# Nanobody edits against Brachyspira O-linked GlcNAc transferase

Target, O-linked GlcNAc transferase from Brachyspira (possibly a single domain): MISEENKYFYSALSNIQNKKYDEAIGDLLKVIEIDNDNLDAYHNLARVYYEIKDYDKAIETYNKSIEIYPHDSDTYYYRAEVYMAKKDYDKAIEDLEKAIVKNKAYSDAYYLMSVAYRKKRNIKKLLNI

Starting nanobody, numbered sequentially along the chain: QVQLVESGGGLVQAGDSLRLSCAASGRSSNAVAMGWFRQALGKEREFVAVIELESDSTYYTDSVKGRFTISRDNAKNTVYLQMNSLKPEDTAVYYCARIEMVRLSSGTYQLKDFYWGQGTQVTVSS

Every structure and effect described here is computed rather than measured.

## Ser106 to Asp

The binder's Ser106, in CDR3, lies against target Tyr69 and Asp72 and hydrogen-bonds to the latter. The variant with Asp here is predicted to underperform its parent, the starting design. It yields no reliable bound structure, but a carboxylate beside Asp72 would likely replace a hydrogen bond with repulsion.

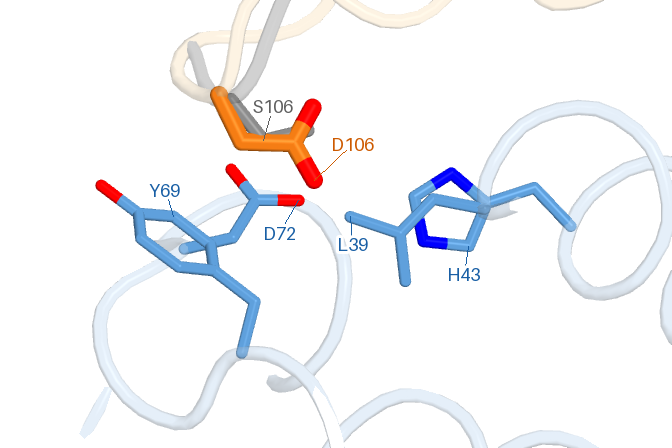
Ser106 to Asp near Tyr69 and Asp72, with the old side chain gray, the new one orange and target residues blue. In every panel, a dashed line is a polar contact in that particular model; the text goes by what most predictions agree on, which may be fewer bonds.

## Tyr109 to Leu

Tyr109, in CDR3, makes backbone hydrogen bonds to target Asp40 and Asn44. Carrying Leu, the binder is predicted to bind better than the parent, and the edit is kept. Those bonds persist, while binder Tyr59 gains contact with target Ser3 and binder Asp62 no longer sits near the like-charged target Glu4. The ring appears dispensable, though the local contacts do not explain the gain.

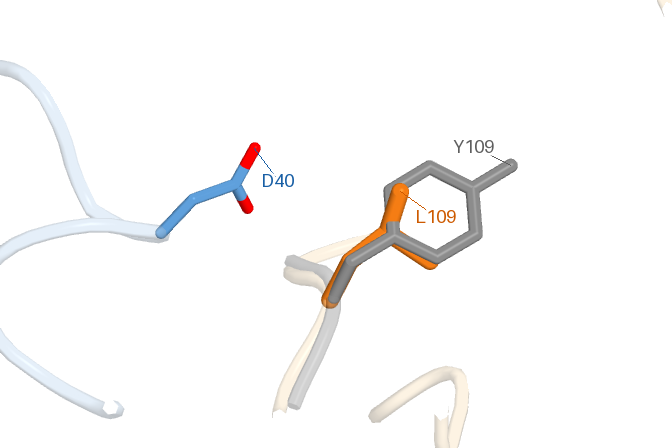
Tyr109 to Leu beside target Asp40.

## Leu109 to Ile

The new Leu109 holds target Asp40 and Asn44 through backbone bonds. If Ile is introduced, the predicted verdict is a large impairment. The complex cannot be modelled with confidence. Unlike Leu and Tyr, Ile branches at the beta carbon, which may disturb the backbone shape these bonds need.

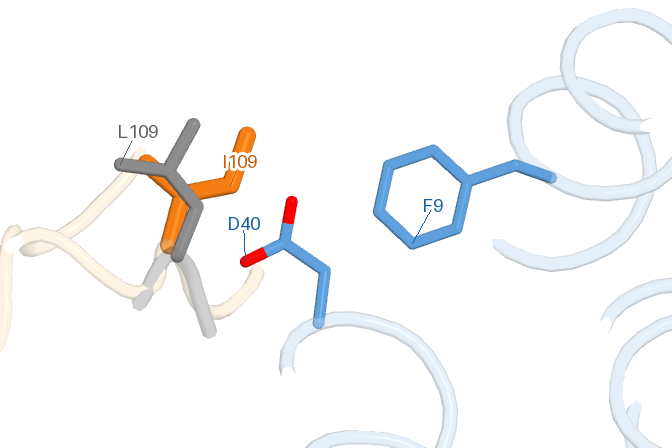
Leu109 to Ile with target Phe9 and Asp40.

## Gln110 to Tyr

Gln110, in CDR3, rests on target Arg47 and Tyr78. Swapped into the parent, Tyr sharply impairs predicted binding. It hydrogen-bonds to Tyr78 but loses the packing against both residues, and binder Asp62 again approaches target Glu4. The long, rigid ring probably fits this site poorly.

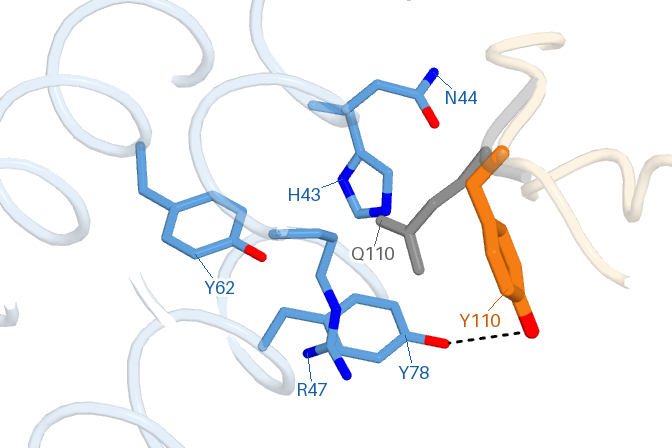
Gln110 to Tyr among target His43, Arg47 and Tyr78.

## Leu104 to Gln

Leu104, in CDR3, nestles against target His43, Asp74 and Tyr78. The binder with Gln is predicted to fall far short of the parent. No dependable binding mode emerges. A polar amide is presumably a poor substitute for a compact hydrocarbon against the two target rings.

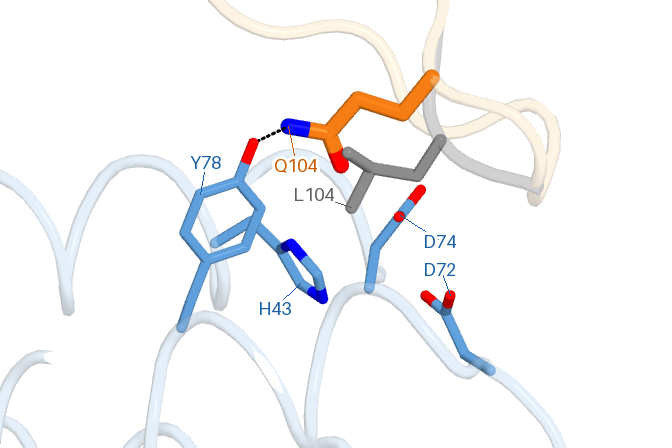
Leu104 to Gln near target His43, Asp74 and Tyr78.

## Gln110 to Ile

The parent still has Gln110 against target Arg47 and Tyr78. Carrying Ile, the binder is expected to bind far better, and this variant becomes the parent. Ile keeps the Tyr78 contact and trades Arg47 for His43, joining binder Leu104 on the same rings. A compact aliphatic group seems to suit this patch better than either Gln or Tyr.

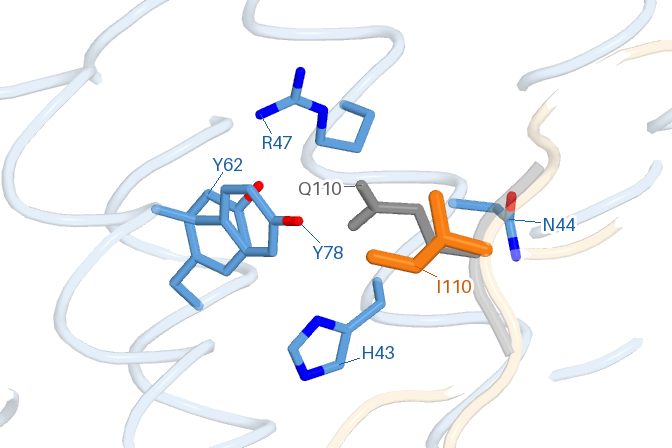
Gln110 to Ile among target His43, Arg47 and Tyr78.

## Leu111 to Val

Leu111, in CDR3, touches target Leu13 and Ile16 and makes a backbone hydrogen bond to Asn44. With Val introduced, the predicted result is a severe loss of binding. Val retains these contacts and adds a backbone bond to target Arg47, while binder Ala33 leaves target Tyr10. The contacts do not explain so large a drop; the shorter side chain may fill the hydrophobic site less completely.

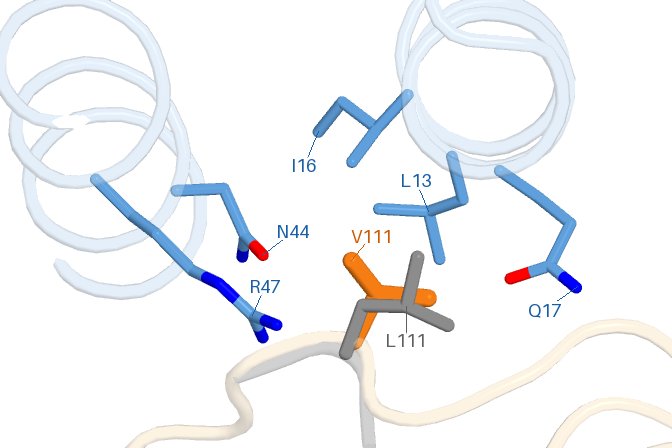
Leu111 to Val near target Leu13, Ile16, Asn44 and Arg47.

## Ser105 to Trp

Ser105, in CDR3, hydrogen-bonds to target Asp72 and makes a backbone bond to Asp74. Placed in the parent, Trp greatly weakens predicted binding. Only the backbone bond remains, and binder Glu44 loses its packing on target Lys20. A bulky indole may be hard to accommodate on this acidic surface.

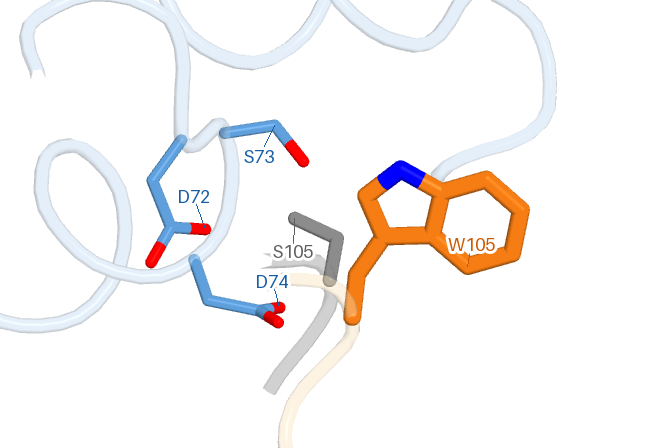
Ser105 to Trp beside target Asp72, Ser73 and Asp74.

## Thr108 to Ile

Thr108, in CDR3, sits against target Leu39 and His43. The binder with Ile is predicted to roughly match the parent, which stays unchanged. Ile touches the same residues, while nearby binder Ser105 gains a hydrogen bond to target Asp74 and binder Leu104 loses His43. Thr and Ile share a branched shape, which seems to matter more than the hydroxyl.

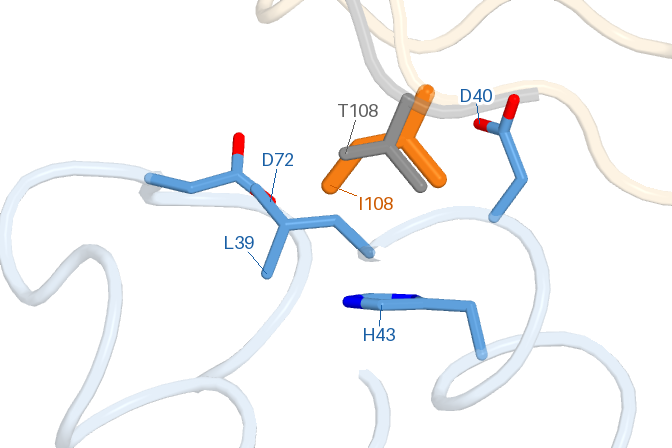
Thr108 to Ile against target Leu39 and His43.

## Phe114 to Asn

Phe114, in CDR3, covers target Leu13, Ser14 and Gln17. Carrying Asn, the binder is predicted to bind far worse than the parent. Its placement on the target becomes uncertain. A small polar group probably cannot replace the broad nonpolar face that the ring presents to this helix.

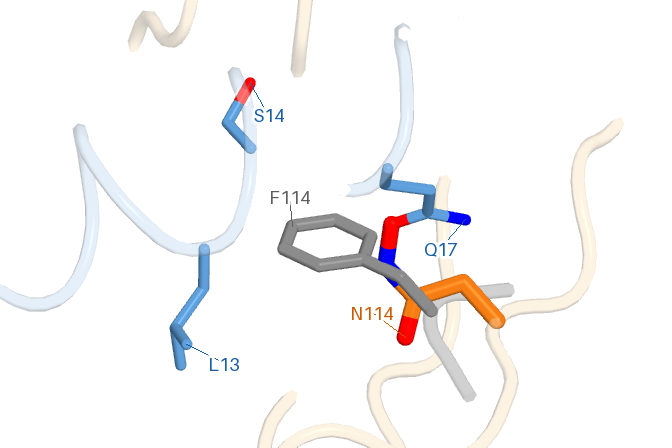
Phe114 to Asn over target Leu13, Ser14 and Gln17.

## Glu52 to Tyr

Glu52, in CDR2, both packs against and hydrogen-bonds to target Tyr10. If Tyr is introduced, the predicted verdict is improvement, and the edit is carried forward. Tyr keeps the hydrogen bond but not the packing.

The surroundings also shift. Binder Phe37, Phe47 and Asp62 gain contacts with target Tyr10, Asn6 and Ser3, respectively, while binder Ala33 leaves Tyr10 and binder Tyr59 loses its hydrogen bond to Asn6. The benefit may come from this reseating, or from bonding to Tyr10 without partly burying a charge.

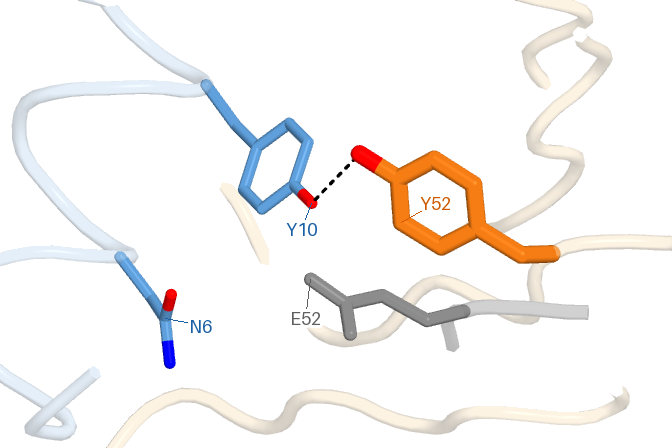
Glu52 to Tyr near target Asn6 and Tyr10.

## Ser105 to Arg

Ser105 still bonds to target Asp72 and, through the backbone, to Asp74. Swapped into the parent, Arg leaves predicted binding about the same and is not retained. It keeps the backbone bond, gives up Asp72 and reaches target Asn103. The Asp72 bond thus looks replaceable, suggesting that Trp suffers from its rigid bulk, whereas flexible, cationic Arg can adapt.

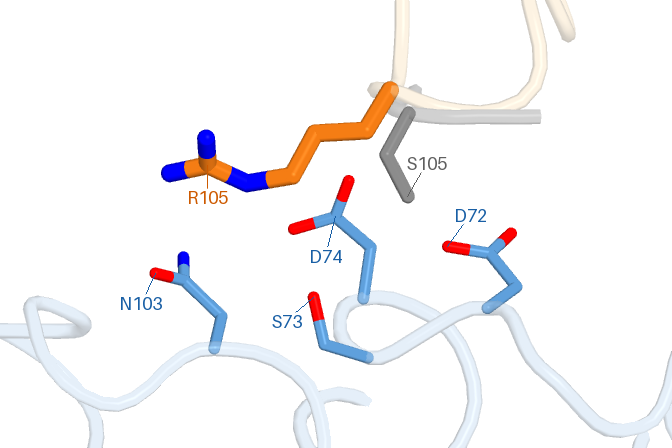
Ser105 to Arg with target Asp72, Asp74 and Asn103.

## Leu104 to Tyr

Leu104 remains against target His43, Asp74 and Tyr78. The binder with Tyr is predicted to underperform the parent by a wide margin. Tyr keeps those contacts and adds Asp72, but binder Ile110 loses target Tyr78 and picks up Asn44, while binder Phe37 leaves target Ser14. The larger ring may crowd Ile110 off their shared patch. Taken with Gln, this suggests that both size and polarity matter.

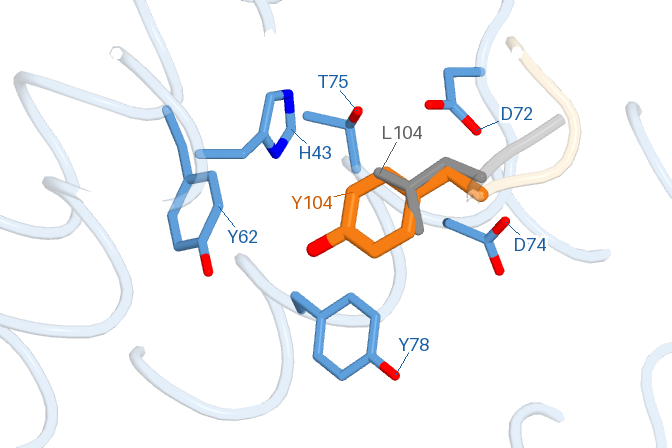
Leu104 to Tyr among target His43, Asp72, Asp74 and Tyr78.

## Phe114 to Ser

Phe114 spans target Leu13, Ser14 and Gln17, with a backbone bond to Gln17. Carrying Ser, the binder is expected to bind much more weakly than the parent. As with Asn, no trustworthy complex results, supporting the inference that the ring anchors this end of CDR3.

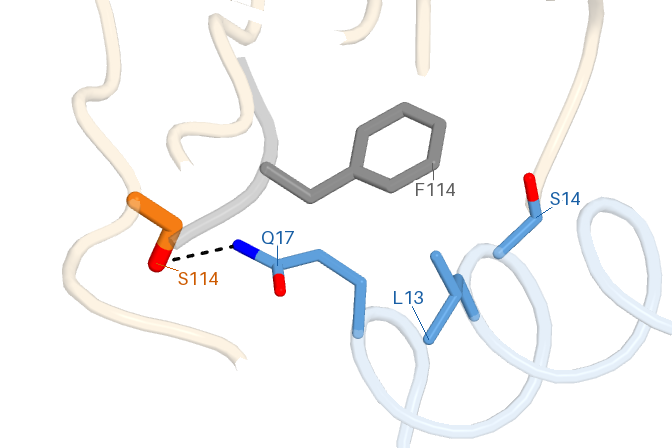
Phe114 to Ser over target Leu13, Ser14 and Gln17.

## Gly107 to Arg

Gly107, in CDR3, only grazes target Asp40. With Arg introduced, the prediction is a large impairment. There is no credible bound model to inspect. Despite the acidic neighbor, the loop may need glycine's backbone freedom or lack room for a long side chain.

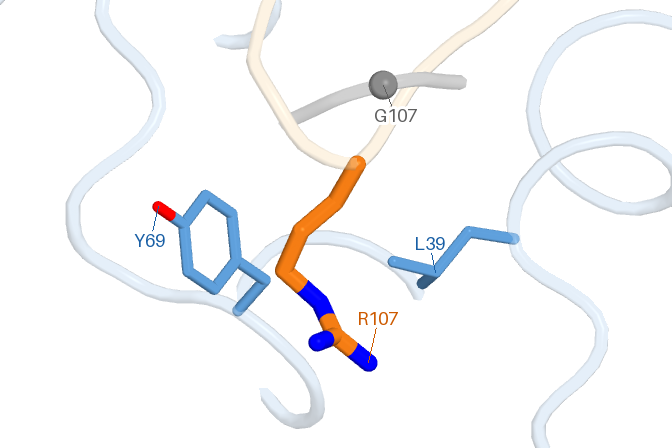
Gly107 to Arg near target Leu39 and Tyr69.

## Tyr59 to Lys

Tyr59, in CDR2, leans on target Asn6. Substituted into the parent, Lys makes little difference to predicted binding and is not kept. It touches Asn6 and also Tyr10, so its methylene chain can probably stand in for the ring.

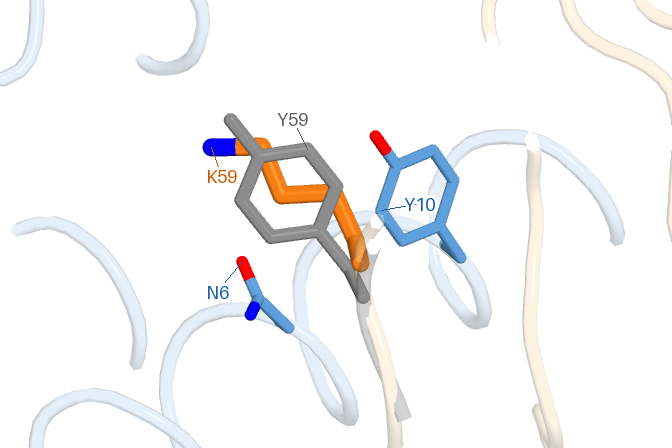
Tyr59 to Lys beside target Asn6 and Tyr10.

## The resulting design

The best design combines Tyr109 to Leu, Gln110 to Ile and Glu52 to Tyr. It has a confidently modelled interface and is predicted to bind far better than the starting nanobody.

Final sequence: QVQLVESGGGLVQAGDSLRLSCAASGRSSNAVAMGWFRQALGKEREFVAVIYLESDSTYYTDSVKGRFTISRDNAKNTVYLQMNSLKPEDTAVYYCARIEMVRLSSGTLILKDFYWGQGTQVTVSS

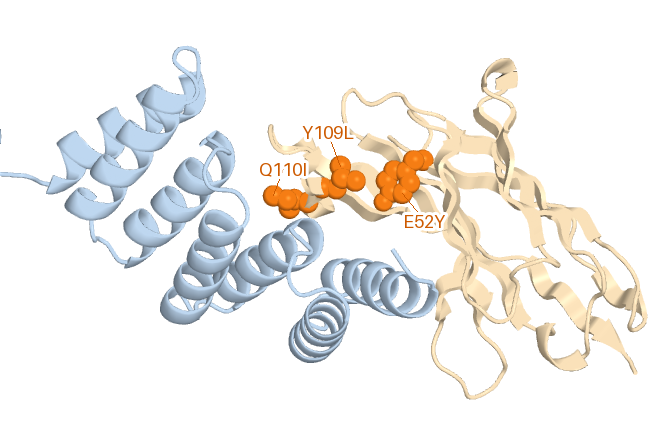
The final complex, with the target pale blue, the binder pale orange and side chains that differ from the start as orange spheres.

## What this target wants

The predictions favor compact aliphatic side chains on target His43 and Tyr78, supplied by binder Leu104 and Ile110. Tyr and Gln fare worse at both positions. Along the target helix bearing Leu13, they favor binder Leu111 over Val, and Phe114 over small polar residues. Target Tyr10 is surrounded by binder Phe37, Phe47, Val50 and Ile99, and Tyr is preferred to Glu as its hydrogen-bond partner at binder position 52.

The CDR3 backbone also carries the modelled interface, bonding to target Asp74, Asp40, Asn44 and Gln17. Within that loop, the predictions favor keeping Ser106, Gly107 and Leu109, and avoiding an acid beside target Asp72, Trp at 105, Arg at 107 and beta branching at 109. Lys at 59, Arg at 105 and Ile at 108 are each tolerated without a predicted gain.